# Reading a Two-Helix Binder Against a Basic, Stranded Surface

The surface covered here is built mostly from β-strands and is rich in arginine and lysine. Between those charges lie threonines, glutamines and a few aromatic and aliphatic side chains, and a short loop at one edge adds a glutamate, a lysine, a valine and a serine. The target is a DUF2541 family protein from a Flavobacteriales bacterium, and the sequence shown may be one domain of it. The binder is an 83-residue minibinder that makes contact through an N-terminal loop and two helices.

All the structures are computed, and the verdicts on binding are judged from those predicted interfaces; nothing here was measured.

Target sequence: MKRQLLLSIVAFSLTMAKAQTMFHVSNVTITEKGETRKGTDVSAEVKGSEGDDRLVMFDQDGLRVKAQVRIRTHDSNRSSVKESAVYATFEIRLKVDGEDDRRTIQKVFYGEQERKTHISEKFTIKKGINVRVITVEFDGRLD

Starting binder sequence: DDDEPSDEFRLQWRLTDRFDALLYSPDLDVSPRVRRRATRLFLRFLDRERRGEPTDFSQDDLDRNDEAHNRQFRRIIRAAARA

In silico complex, binder last:
Amino acid sequence: MKRQLLLSIVAFSLTMAKAQTMFHVSNVTITEKGETRKGTDVSAEVKGSEGDDRLVMFDQDGLRVKAQVRIRTHDSNRSSVKESAVYATFEIRLKVDGEDDRRTIQKVFYGEQERKTHISEKFTIKKGINVRVITVEFDGRLD
Amino acid sequence: DDDEPSDEFRLQWRLTDRFDALLYSPDLDVSPRVRRRATRLFLRFLDRERRGEPTDFSQDDLDRNDEAHNRQFRRIIRAAARA
């Protein structure tokens, strides 16, 4: 029993170490009609194949912007040992005036030095005759 | 409920997962340069799909026809290898 428990603890610890991937959001700006507002730097753990809405980048005056991210890491033992690709799928969600709009974006990162990206997405929100054009920009980094 | 990924998010994740499986298959022997080019071409393909660019296939055919996707992904990889 004690030996089986120790083996389980070691296996669990190794799995936990690999599961702690962090995504960092910085330099968040929300631009509308030429006026720019700054959002919040935020970080979240990226959990496996299921995203979590932990990246609330802006939440003021009835406008909320958050991101959901899922990653896939692949490491080939044949031809890419020194260069691991990380695929990231982002869903940027913007909620304003009772509307909920989304953008899905794909990024790929090679090696640790290339795990940074810049995201800029324009949202056109129509509610009746009212039109709002909101540009969301931020920098992302994957640890 | 509000935390559920969109259908578009699930689709693009599924396509990326399938492409990655083909690109890193043990049967495929390509250089890192070819792999990176193939990935760039694949991301362009996803960007067209995200924007709803016209195709010859209906959305139902594309969603239900994994072999059509795999054939297209193999063409992408082959095109990257030819350059």

In the starting model, the binder's loop residue D2 pairs with target R93 and K95, and its S6 holds target E91. On helix 1, F9, W13, D17, D20 and Y24 run across the strands, while T39, L43 and L46 of helix 2 lie over target Y87, Q106 and V108. Each round mutates the template, meaning the best design so far, and a variant replaces the template only if it is predicted to be better.

## The N-terminal loop and the turn between the helices

Binder residue D3 sits in the N-terminal loop, where it makes only light contact with target K66, Q68 and R93. What is the predicted binding verdict on D3S?

Indifferent: no real change is expected, and the template stays. S3 grazes only Q68, while the binder's W13 picks up packing on target S49. The aspartate's charge probably matters little here because its contacts were slight to begin with.

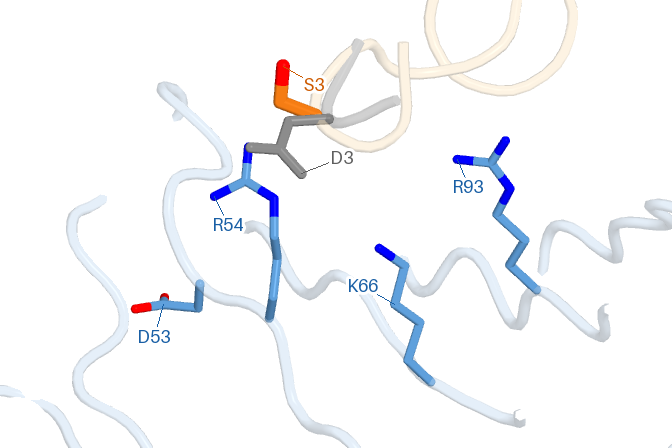
Close-up of D3S, with the old side chain in gray, the new one in orange and target residues D53, R54, K66 and R93 in blue. Here and below, any dashes link polar atoms that lie close in one sampled model; the text goes by what most predictions agree on, which may be fewer bonds.

Now take two mutations at once, D29G/R35Y. Binder D29, in the loop between the helices, has no steady target contact; R35, on helix 2, hydrogen-bonds to target S79. Could the pair weaken the interaction with the target?

Yes, it likely weakens it, so the template is kept. Neither G29 nor Y35 is placed reliably by the model, so the contacts don't explain the drop. Losing the arginine's charge and hydrogen bond may contribute, but the two mutations can't be separated.

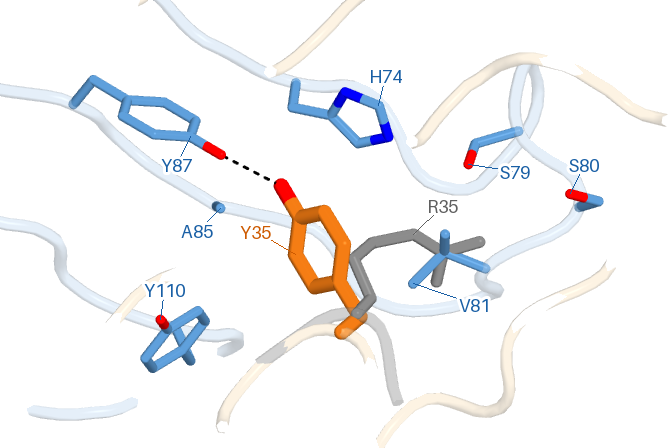
Close-up of R35Y near target residues H74, S79, S80, V81, A85, Y87 and Y110.

## The middle of helix 1

Binder D17 packs on target R72 and forms a salt bridge with it. One turn along, D20 also pairs with R72, and it packs on Y87 and hydrogen-bonds to H74 and Y87. I need a binder at least as good as the template. Does D17E/D20F clear that bar?

Yes, it is predicted to match it, though a tie leaves the template unchanged. E17 keeps the salt bridge with R72, and F20 packs on H74, Y87 and V108. In exchange, L43 loses its packing on V108, and R50 loses its contacts with T104. Gains in nonpolar packing may be offset by these losses.

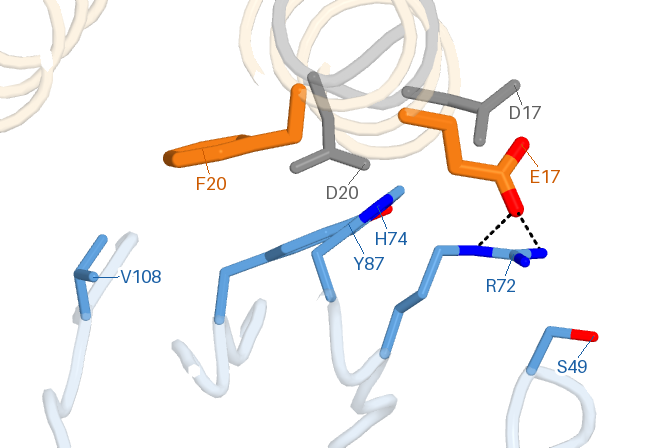
Close-up of D17E and D20F with target residues S49, R72, H74, Y87 and V108.

The same D20F can be paired with a loop mutation instead: P5L/D20F. Binder P5 only skims target Q68, R70, E91 and R102, and D20 has the contacts just described. What is the predicted verdict?

Favorable: stronger binding is expected, and this variant becomes the template. L5 now packs on Q68 and E91, F20 packs on H74 and Y87, and Y24 adds packing on D75. Two larger nonpolar side chains plausibly bury more surface, but this round doesn't show which one earns the gain.

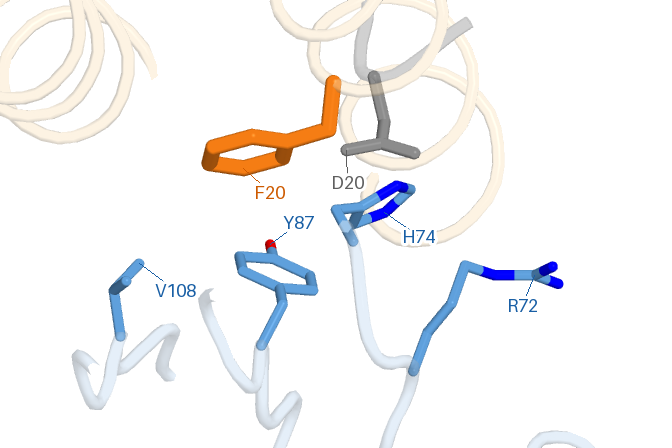
Close-up of D20F with target residues R72, H74, Y87 and V108.

F20 now packs on target H74 and Y87, while binder D47, on helix 2, has no steady target contact. Could F20M/D47F weaken the interaction?

Unlikely; the model expects it to strengthen, and the variant is carried forward. M20 packs on the same two target residues, F47 still touches nothing steadily, and Q12 even loses its hydrogen bond to Q106. The contacts therefore don't account for the improvement, and the credit stays shared.

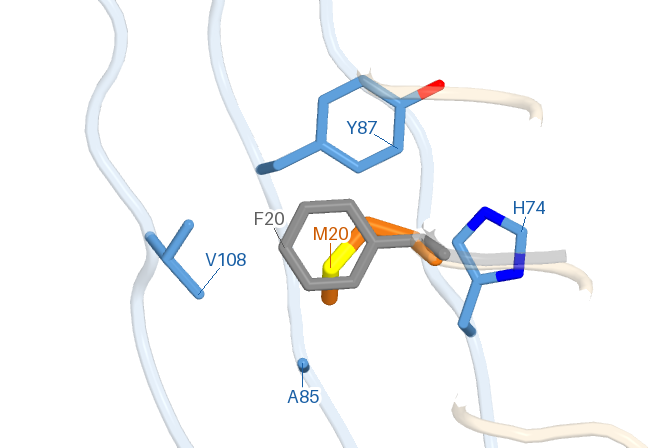
Close-up of F20M with target residues H74, A85, Y87 and V108.

## Helix 2 and the far end of helix 1

On helix 2, binder L43 packs on target Q106. I want a variant at least as good as the template. Does L43E clear the bar?

No, it is predicted to fall short, and the template stands. E43 has no steady contact with the target, although T39 gains a hydrogen bond to Y110. The likely reason is that a charged side chain gives up the nonpolar packing that leucine supplied. This is a single mutation, so the loss belongs to it.

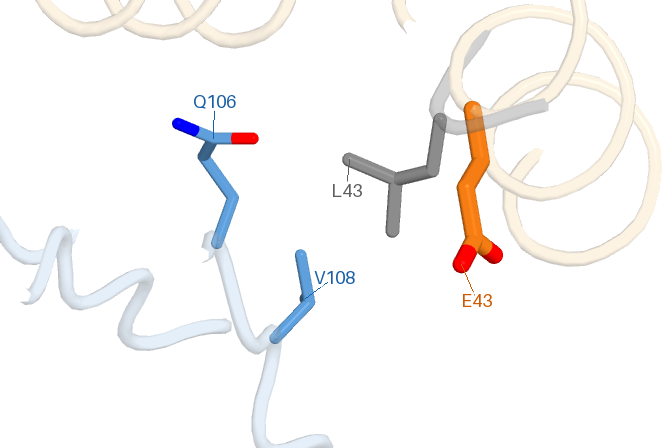
Close-up of L43E with target residues Q106 and V108.

Binder Y24, toward the end of helix 1, packs on target H74, D75, S76, E83 and A85. Y24F removes only the hydroxyl group. What is the predicted verdict?

Favorable: binding is expected to be stronger, and F24 enters the template. The ring still packs on H74, D75, S76 and A85, trades E83 for S84, and reaches Y110. On helix 2, R35 gains a backbone hydrogen bond to Y110, and T39 both packs on that tyrosine and hydrogen-bonds to it, while L43 loses its packing on Q106. A less polar ring probably suits this spot better.

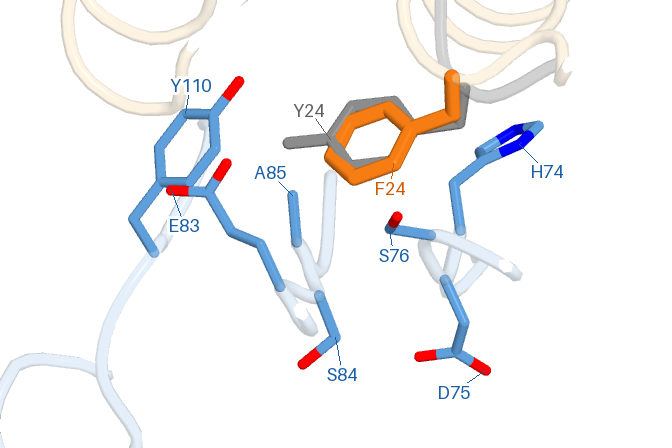
Close-up of Y24F with target residues H74, D75, S76, E83, S84, A85 and Y110.

Binder P32, at the start of helix 2, packs on target V81 and E83. Could P32R weaken the interaction?

Unlikely; it is predicted to stay similar, so the template doesn't change. R32 still packs on E83 and its side chain hydrogen-bonds to the backbone of K82, but the packing on V81 is gone. A polar contact seems to have replaced a nonpolar one at no net gain.

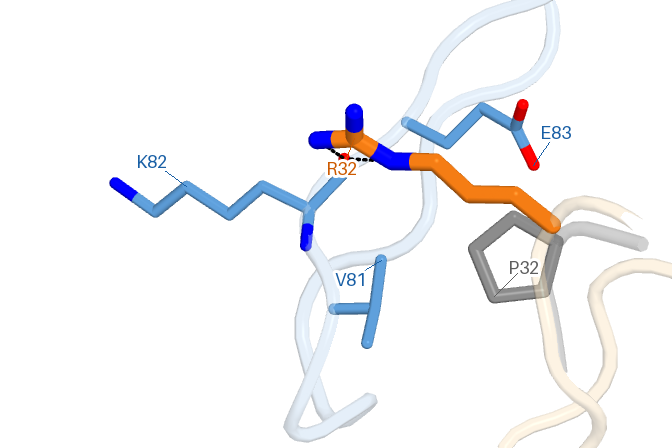
Close-up of P32R with target residues V81, K82 and E83.

## The binder's loop and the start of helix 1

Binder F9, in the first turns of helix 1, packs on target R70, T89, F90, E91 and T104. R36, on helix 2, forms a salt bridge with target E83 and packs on Y110. Does F9I/R36Q make a binder at least as good as the template?

No, the prediction puts it far short, and the template remains. The model can't place either new residue with confidence, so no contacts are available to explain the result. Isoleucine lacks phenylalanine's aromatic ring and glutamine lacks arginine's charge; either loss could matter.

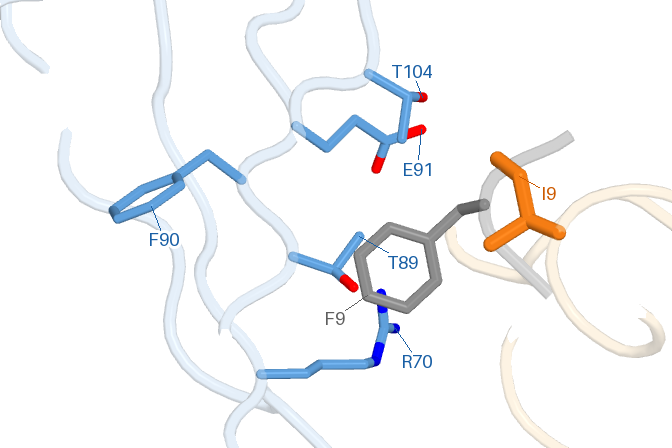
Close-up of F9I with target residues R70, T89, F90, E91 and T104.

Binder L5 now packs on target Q68. What is the predicted verdict on L5P, which restores the starting residue?

Indifferent: no real change is expected, and the template keeps its leucine. P5 makes light contact with Q68, R70, E91 and R102, and D17 loses a hydrogen bond to H74. Leucine's extra nonpolar bulk appears to add little at this position.

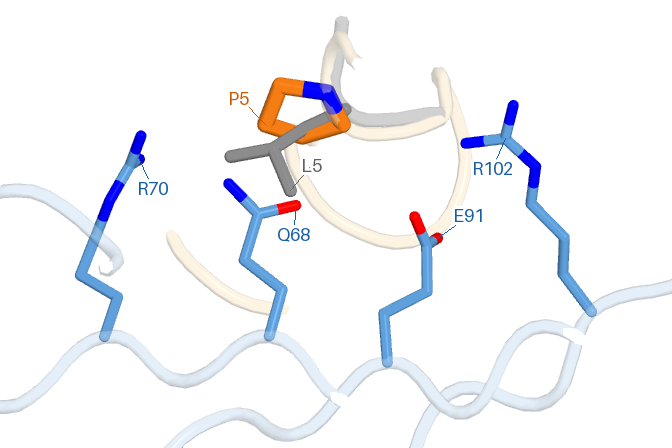
Close-up of L5P with target residues Q68, R70, E91 and R102.

Binder S6 hydrogen-bonds to target E91 through both its backbone and its side chain, and it packs on R102. E8 packs on T104. Could S6E/E8L weaken the interaction?

Yes, it is predicted to weaken it severely, and the template holds. Neither replacement has a dependable position in the model. One plausible cause is that E6 would bring a negative charge toward the negative E91, but the part played by E8L is unknown.

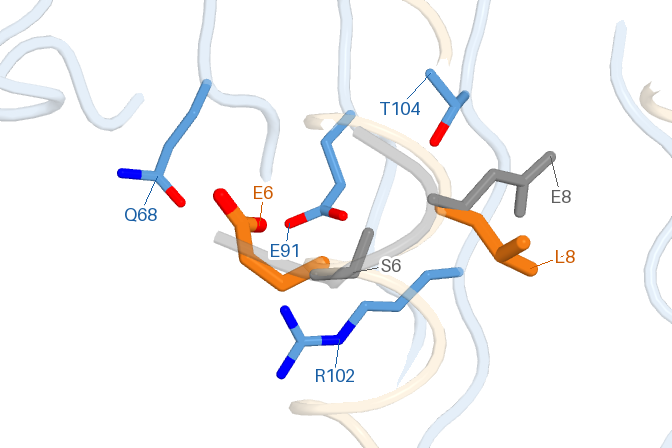
Close-up of S6E and E8L, the variant laid onto the earlier design's pose, with target residues Q68, E91, R102 and T104.

S6 is mutated again in S6N/M20I, this time alongside M20, which packs on target H74 and Y87. Does this variant reach the template's level?

No, it is expected to fall far below it, and nothing is carried forward. The predicted placement of N6 and I20 is too uncertain to interpret. Asparagine is larger than serine, and isoleucine is branched where methionine is not, but the round can't tell which change hurts.

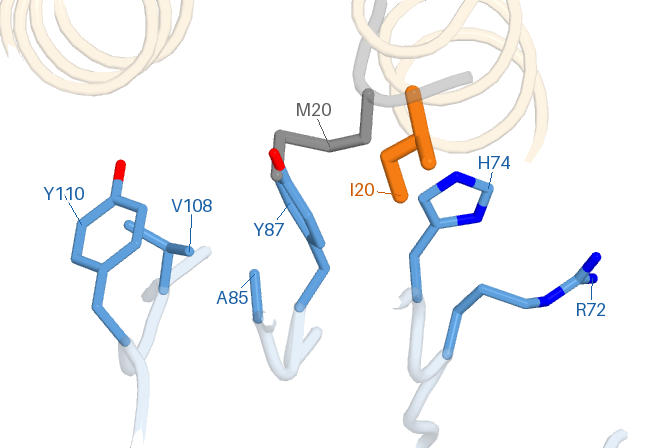
Close-up of M20I with target residues R72, H74, A85, Y87, V108 and Y110.

## Both ends of the helix pair

Binder L23, on helix 1, makes only slight contact with target Y110, and D29, in the loop, has no steady contact. What is the predicted verdict on L23K/D29M?

Unfavorable: much weaker binding is expected, and the template is retained. K23 and M29 both lack a trustworthy pose. The old contacts were too sparse to explain so large a drop, which is a reminder that a residue can matter without touching the target.

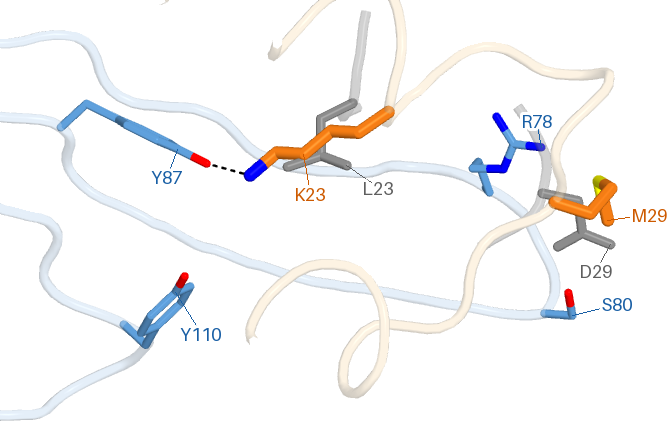
Close-up of L23K and D29M with target residues R78, S80, Y87 and Y110.

Binder L5 packs on target Q68, and R36 pairs with E83 while packing on Y110. Could L5K/R36A weaken the interaction?

Yes, by a wide margin according to the prediction, so the template stays put. The model is unsure where K5 and A36 sit. A36 can't form the salt bridge with E83, and K5 adds positive charge to a neighborhood that already holds R70 and R102; either could be to blame.

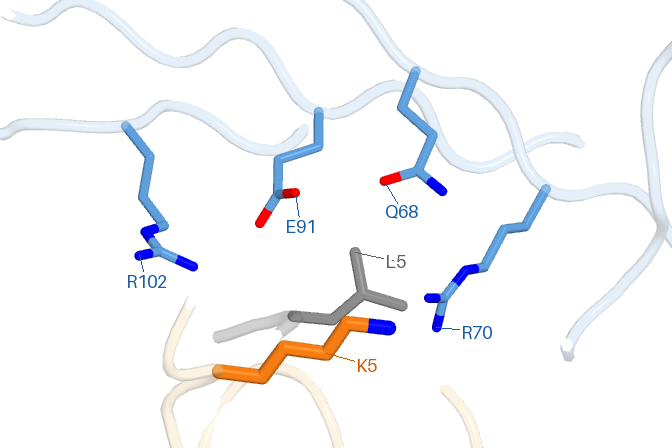
Close-up of L5K with target residues Q68, R70, E91 and R102.

L5P returns in L5P/F24L. L5 still packs on Q68, and F24 packs on target H74, D75, S76, S84, A85 and Y110. Does this pair at least equal the template?

Yes, and it is predicted to surpass it, so it becomes the template. P5 packs on Q68, and L24 packs on H74, V81 and A85. F9 gains Q68; M20 gains V108 and Y110 but gives up H74; D17 loses its packing on R72 and its hydrogen bond to H74. Since L5P alone made no real difference, the gain points to F24L, perhaps because a compact nonpolar side chain suits V81 and A85.

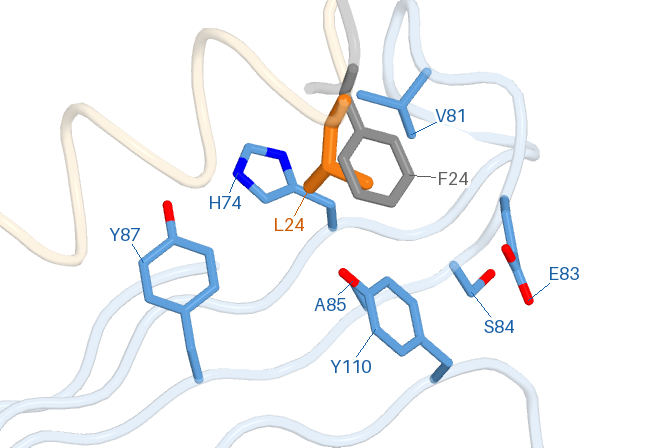
Close-up of F24L with target residues H74, V81, E83, S84, A85, Y87 and Y110.

## The first turns of helix 1

Neither binder R10, on helix 1, nor binder A83, at the C-terminus, has a steady target contact. What is the predicted verdict on R10N/A83E?

Indifferent: binding should stay about the same, and the template is unchanged. N10 gains a hydrogen bond to target R70, while the binder's new E83 touches nothing steadily. One added polar contact doesn't seem to shift the balance.

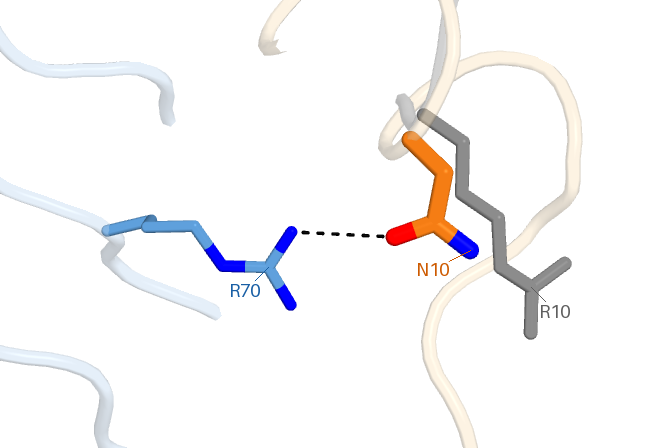
Close-up of R10N with target residue R70.

Binder F9 now packs on target Q68, R70, T89, F90 and E91, while E49, on helix 2, has no steady contact. Could F9L/E49A weaken the interaction?

Yes, the prediction is for far weaker binding, and the template stays. L9 and A49 have no settled position in the model. Leucine is nonpolar but not aromatic, so the missing ring is a reasonable suspect, though E49A can't be cleared.

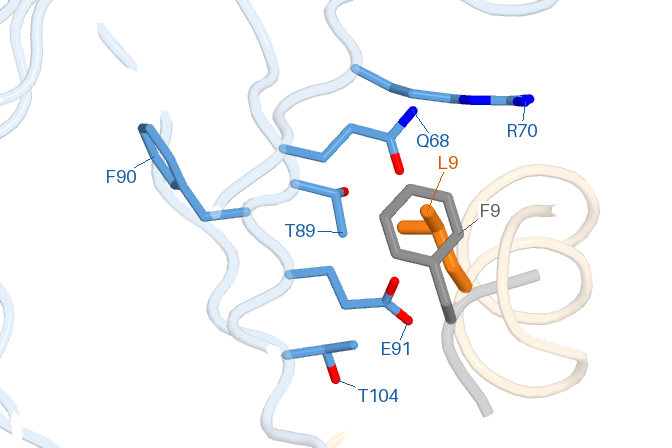
Close-up of F9L with target residues Q68, R70, T89, F90, E91 and T104.

F9L comes back in F9L/D17R. D17 forms a salt bridge with target R72, and it packs on Y87 and hydrogen-bonds to it. Does this variant hold the template's level?

No, it is expected to land far below it, and the template isn't replaced. Again, neither new side chain is modelled with confidence. R17 would put a positive charge where a negative one met R72, which likely adds to whatever F9L costs.

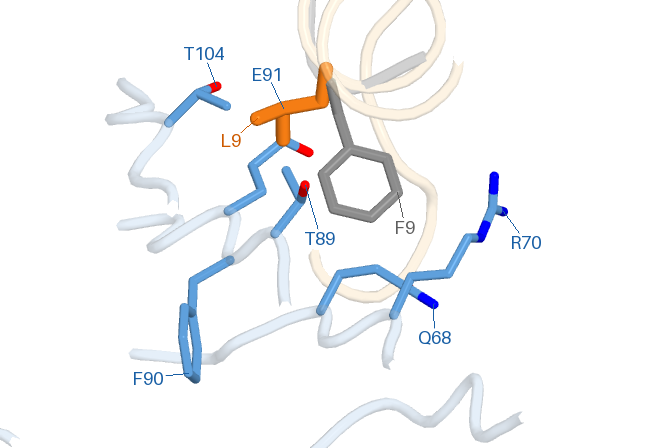
Close-up of F9L, the variant laid onto the earlier design's pose, with target residues Q68, R70, T89, F90, E91 and T104.

## The whole interface

The best design is therefore the one from the L5P/F24L round. It differs from the start by D20M, Y24L and D47F, with proline back at position 5, and it is predicted to bind far better than the start.

Final binder sequence: DDDEPSDEFRLQWRLTDRFMALLLSPDLDVSPRVRRRATRLFLRFLFRERRGEPTDFSQDDLDRNDEAHNRQFRRIIRAAARA

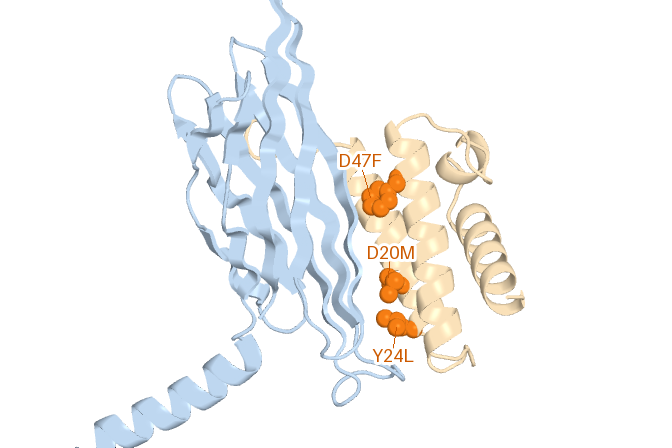
The whole final complex, target in pale blue and binder in pale orange, with the side chains that differ from the start as orange spheres.

## What this target wants from a binder

The predictions favor nonpolar side chains along the middle and far end of helix 1. Position 24 gives the clearest lesson: it improves from tyrosine to phenylalanine, and apparently again to leucine, over target H74, V81 and A85. At position 20, phenylalanine and then methionine appear in improved designs, but always with a second mutation, and isoleucine appears only in a failing pair. On helix 2, L43 should stay nonpolar, since glutamate alone weakens the prediction.

F9 looks like an anchor over target R70, T89, F90 and E91. All three variants without its aromatic ring fall far behind, though each carries another mutation. With the same caution, S6 is best left to hold E91, and R36 to pair with E83.

Charge should answer charge. Acids suit the target's basic patches: D2 faces R93 and K95, and D17 faces R72, where glutamate keeps the salt bridge and arginine appears only in a failing pair. Avoid placing lysine at position 5, also on paired evidence, although proline and leucine perform alike there. Positions 3 and 32 tolerate the changes tried, and position 10 seems to as well. Loop residue D29 deserves care: both pairs that change it do worse, and in the final model it forms a salt bridge with target K82.